Fitting a nanobody to a helical patch on a PTS EIIA domain

A protein surface that mixes greasy side chains with charged ones poses an awkward problem. A binder has to cover the hydrocarbon closely without stripping water from charges that it cannot pair. The largely helical site considered here was such a surface, on a PTS EIIA type-2 domain-containing protein from a candidate division WOR-3 bacterium.

Target sequence: MNLRDIVLPELAFDAPPVGTQEQLFDLIADRLLTAGITTDHDSLIEGFRKREELCSTGVGHGVALPHSATDAVDRIIVVVTRVNPALDWHARDNEPVSLVVALISPPSLYSVYLQVLAALARALHLEPVRRLALNAPTAADAAKIIATIAQKQEEGTEGLIEPVC

Starting nanobody sequence: EVQLVESGGGLVQPGGSLRLSCAASGFTSDYDLDSWVRQAPGKGLEWVSYIIREPPITNYADSVKGRFTISRDNSKNTLYLQMNSLRAEDTASYYCAREYIGYDPDAVWGQGTLVTVSS

All structures and binding outcomes were model predictions, and experiments might show something different. Numbering runs sequentially along each chain rather than following an antibody scheme.

At the start, the binder's Leu33 and Tyr50 lay against target Leu132, while its Asp32 formed a salt bridge with target Lys152. In the binder's CDR2 loop, Pro55, Ile57 and Asn59 met the target between Asn135 and Ile145. In CDR3, Ile101 rested on target Pro128.

In step one, the D34M+D104N variant's predicted grip was far looser than before. Neither Asp34 in the binder's CDR1 nor Asp104 in CDR3 had held a steady contact, and the variant could not be placed reliably on the target. Contacts therefore did not explain the loss.

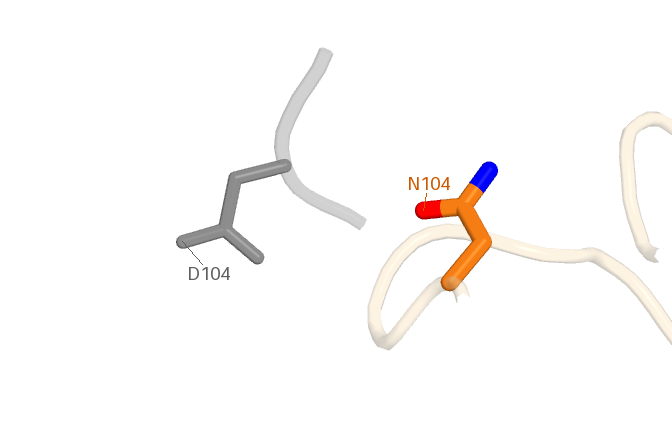
D104N is shown with the variant laid onto the earlier pose, old side chain gray and new orange, with no target residue (blue in other close-ups) near enough to draw. These views use one predicted model apiece and draw its polar contacts as dashes; the text counts only contacts that most of the models share.

After D32Y+T58Y in step two, the binder was predicted to hold on far more loosely than the starting design. Tyrosine removed the charge that had paired with target Lys152, while a second ring replaced CDR2's Thr58, which had only grazed target Pro137. Either could have hurt, but the variant's position was too uncertain to tell.

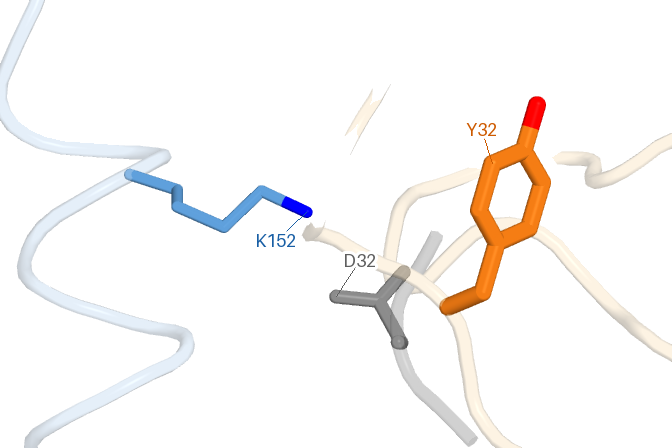
D32Y is shown near target Lys152, with the variant laid onto the earlier pose.

Step three altered the binder by Y31V+G102D+Y103S, and its modelled grip tightened greatly. None of the replaced residues had made steady contact. Now Val31 in CDR1 sat against target Ile149 and Lys152, Asp102 in CDR3 also reached Ile149, and Ser103 brushed target Leu126 and Pro128. Binder Pro105 settled on Pro128 as well.

The wider coverage plausibly outweighed two apparent costs: binder Asp32 lost its salt bridge, and binder Glu99 came near the similarly charged target Glu127. No single substitution could be credited, and all three were carried forward as the best design so far.

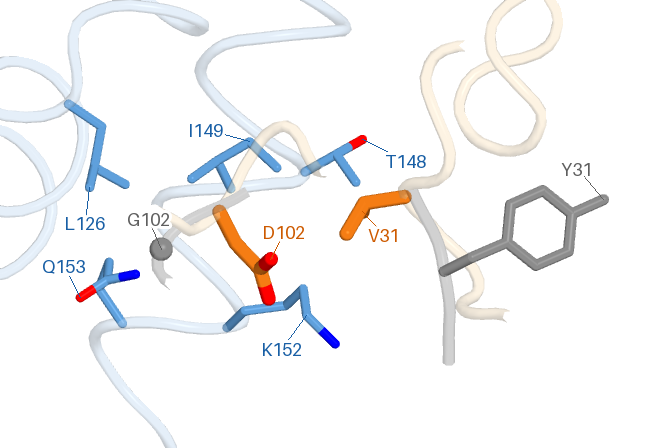
G102D and Y31V are shown with target Leu126, Thr148, Ile149, Lys152 and Gln153.

Step four tried R53E+P55L+D104N, and predicted binding worsened. Binder Pro55 had by now been touching target Lys144, Ile145 and Thr148, and leucine gave up Lys144. Position 53 made no steady contact with either charge, and Asn104 only skimmed the target. Binder Asp30 and Asp102 gained salt bridges to target Lys152, but binder Glu54 lost one to target Arg4, and nonpolar contacts with target Val129 and Leu132 thinned.

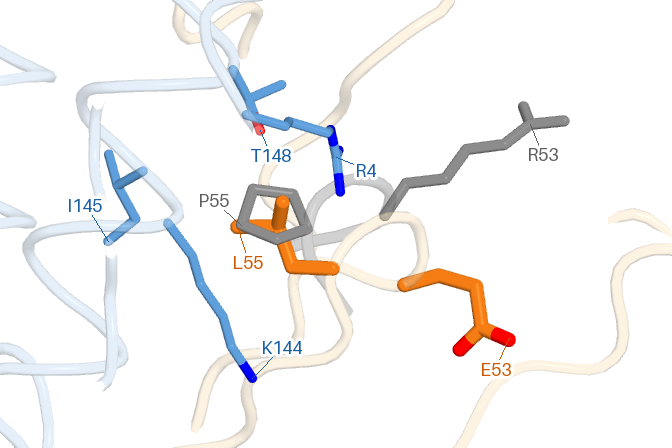
P55L and R53E are shown with target Arg4, Lys144, Ile145 and Thr148.

The P55L+I101L variant of step five had a far looser computed grip than the best design so far. Binder Leu55 kept only target Ile145. Binder Ile101 had spanned target Pro128, Val129, Leu132 and Ile149, whereas leucine retained just Leu132 and Ile149. Leucine branches farther from the backbone than isoleucine, so it can fit differently despite its equal size.

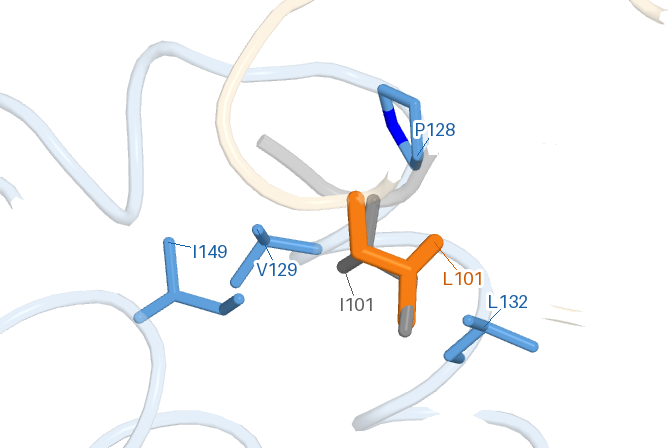
I101L is shown with target Pro128, Val129, Leu132 and Ile149.

After I101L+D104N in step six, the binder was expected to hold on about as tightly as the best design so far. Its Leu101 lost target Val129 but kept Pro128. Where Asp104 had just grazed target Leu126, Asn104 lay against it and hydrogen-bonded to the backbone of target Glu127. Gains and losses may have cancelled, and the pair was not kept.

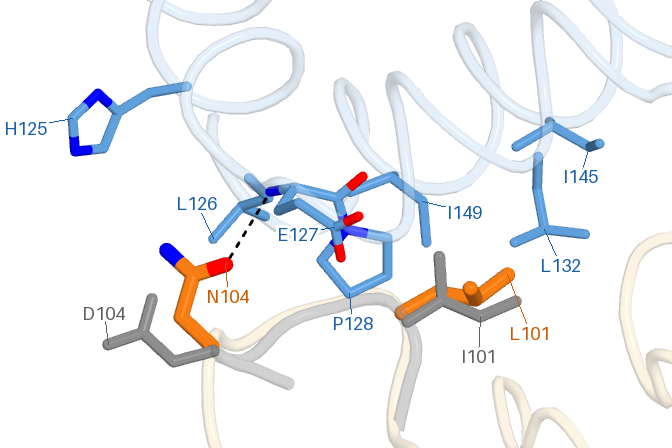
I101L and D104N are shown with target residues including Leu126, Glu127, Pro128 and Leu132.

Step seven introduced D104N+P105A, which tightened the predicted grip. Binder Asn104 again engaged target Leu126 and the Glu127 backbone, while Ala105 gave up proline's contact with target Pro128. Unlike aspartate, asparagine has a neutral side chain that can donate hydrogen bonds, which plausibly suited this spot beside a glutamate. Removing proline may also have let the loop settle. Both substitutions joined the best design so far.

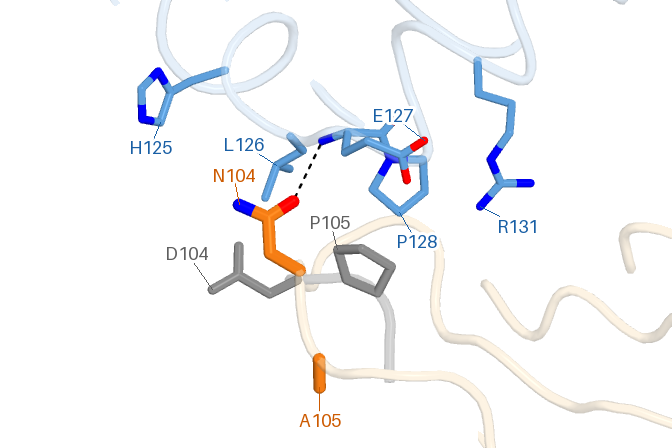
D104N and P105A are shown with target His125, Leu126, Glu127, Pro128 and Arg131.

For P55L+T58I+I101L in step eight, computed binding worsened sharply. Binder Leu55 missed target Lys144, Leu101 let go of target Pro128 and Val129, and binder Ile52 left target Leu132. Isoleucine at 58 brushed target Pro137 just as threonine had, offering no evident compensation.

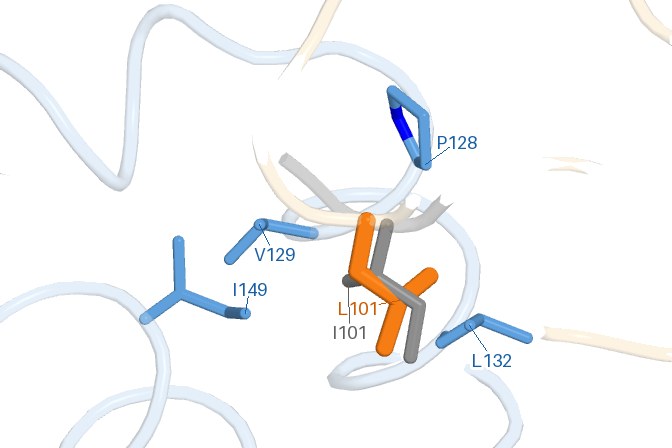
I101L is shown beside target Pro128, Val129, Leu132 and Ile149.

In step nine, the D32Y+I101L variant's modelled grip was looser than before. Binder position 32 had no steady contact as either aspartate or tyrosine. Leu101 again lost target Pro128 and Val129, and the binder's Val31, Ile52 and Asp102 each shed a contact, suggesting a poorer fit across all three loops.

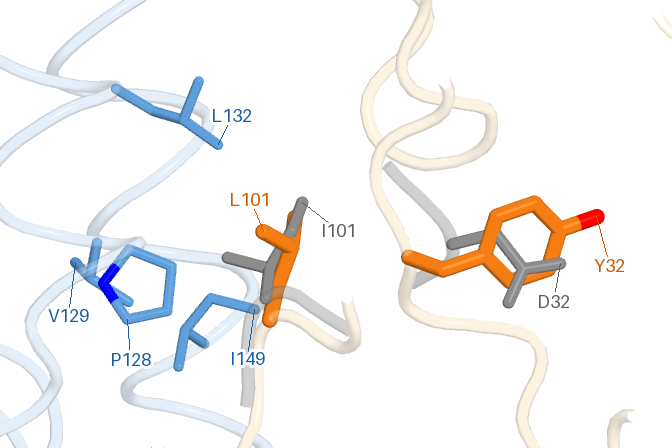
I101L and D32Y are shown with target Pro128, Val129, Leu132 and Ile149.

After P55L+I101L returned in step ten, now alongside Asn104 and Ala105, the binder was predicted to hold on far more loosely than the best design so far. Its leucines lost contact with target Lys144, Pro128 and Val129, and the salt bridge from binder Glu54 to target Arg4 disappeared. The revised CDR3 did not rescue this pair.

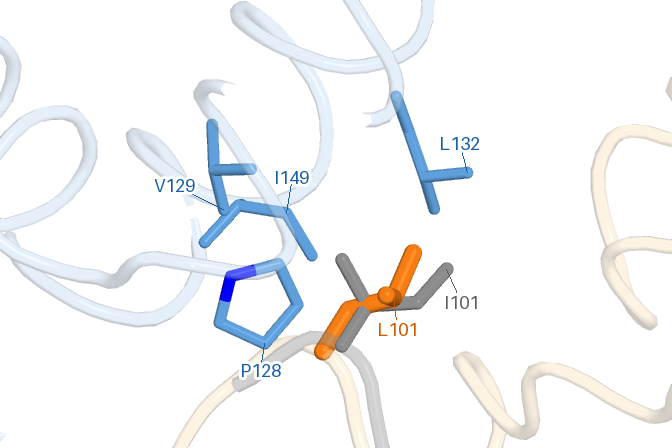
I101L is drawn with target Pro128, Val129, Leu132 and Ile149.

Step eleven changed the binder by P55L+Y100D+I101L, loosening its expected grip. The leucines lost the same contacts as in step ten, while CDR3 position 100 only skimmed target Pro128, whether aromatic or acidic. The contacts did not clearly explain why this setback was smaller.

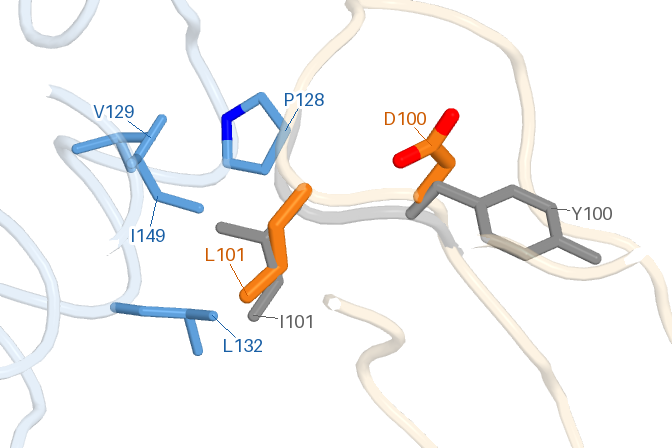
I101L and Y100D are shown with target Pro128, Val129, Leu132 and Ile149.

Step twelve brought E99D+S103I, and predicted binding worsened greatly. Binder Glu99, though near target Glu127, had formed a salt bridge with target Arg131. Aspartate, one carbon shorter, made no steady contact, perhaps for lack of reach. Ile103 lost serine's light touch on target Leu126 and Pro128, and neighboring Asn104 lost both its packing and its hydrogen bond. Either substitution might have displaced the loop.

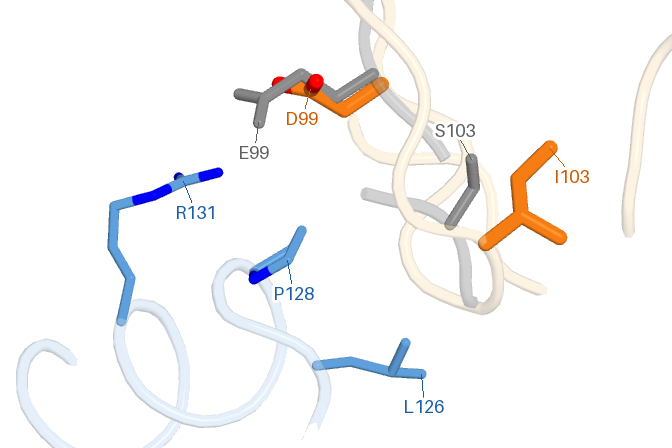
E99D and S103I are shown with target Leu126, Pro128 and Arg131.

The T58I+I101L variant of step thirteen had a computed grip about as tight as before and was not kept. Binder position 58 still only grazed target Pro137, and Leu101 lost target Val129 but retained Pro128. This variant differed from step eight only in keeping Pro55, which implicated P55L in that large loss.

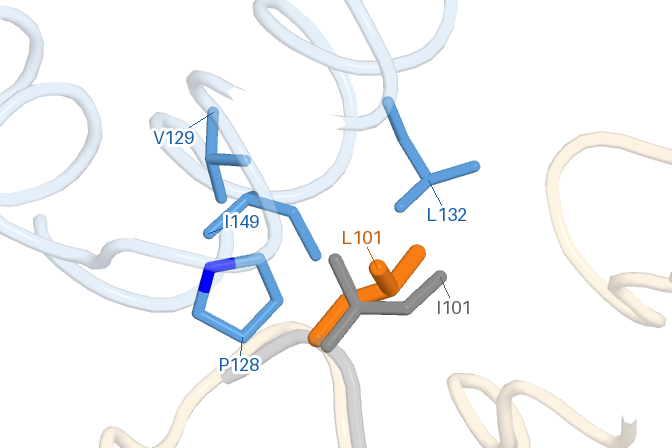
I101L is shown near target Pro128, Val129, Leu132 and Ile149.

After D30I+V31I+I52D in step fourteen, the binder was expected to hold on far more loosely than the best design so far, and no reliable bound arrangement emerged. Its Asp30 had lacked steady contacts, Val31 had touched target Ile149 and Lys152, and CDR2's Ile52 had lain against target Leu132 and Ile145. Putting a charge against those last two greasy residues was a plausible cause, though it was not tested alone.

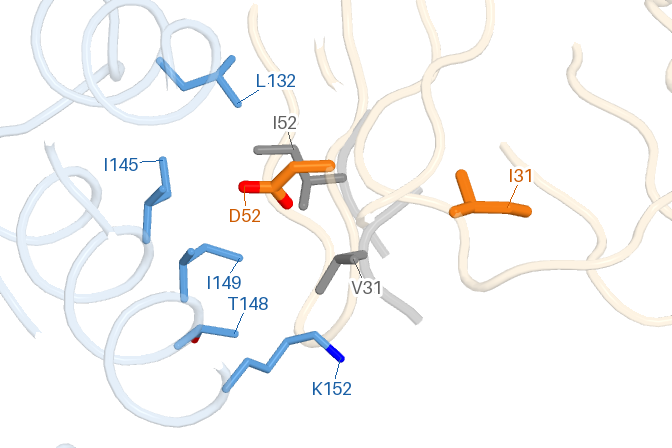
V31I and I52D are shown with target Leu132, Ile145, Thr148, Ile149 and Lys152, with the variant laid onto the earlier pose.

Step fifteen altered the binder by L33V+I101L, and its predicted grip tightened. In CDR1, the smaller Val33 kept leucine's contact with target Leu132. Binder Leu101 held target Pro128 and Ile149 while trading Val129 and Leu132 for Ile145, and Asn104 added a hydrogen bond to the backbone of target His125. Since no earlier I101L combination had helped, valine may have made room for CDR3 to sit differently. Both substitutions were kept.

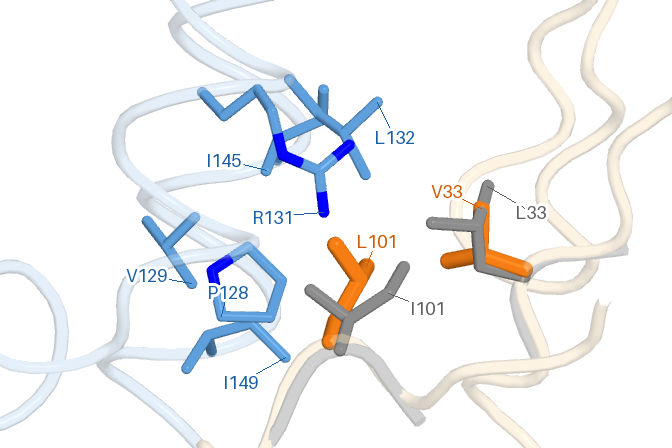
I101L and L33V are shown with target Pro128, Val129, Arg131, Leu132, Ile145 and Ile149.

The best design overall thus carried Y31V+L33V+I101L+G102D+Y103S+D104N+P105A. It was predicted to bind far better than the starting nanobody, with a confidently modelled interface.

Final sequence: EVQLVESGGGLVQPGGSLRLSCAASGFTSDVDVDSWVRQAPGKGLEWVSYIIREPPITNYADSVKGRFTISRDNSKNTLYLQMNSLRAEDTASYYCAREYLDSNADAVWGQGTLVTVSS

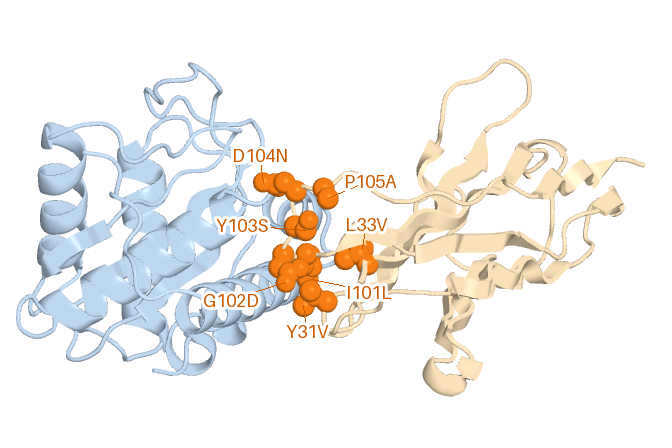
The whole final complex is shown with the target pale blue, the binder pale orange and side chains that differ from the start as orange spheres.

For this target, the predictions favored a closely fitted nonpolar center. Binder Val31 covered target Ile149, Val33 and Tyr50 covered target Leu132, and Ile52, Pro55 and Ile57 gathered around target Ile145. Binder position 101 suited an aliphatic side chain that reached target Pro128, since every leucine variant that missed it fared worse. Around this center, the favored design used the amides of Asn59 and Asn104 near the target's backbone, with hydrogen bonds to Asn135, His125 and Glu127. Its acids Glu99 and Asp102 paired with target Arg131 and Lys152.

The predictions argued most clearly against leucine at binder position 55. They also disfavored combinations that put a charge at 52, tyrosine at 32 or methionine at 34, or that shortened Glu99 while enlarging Ser103, although those substitutions were never judged alone.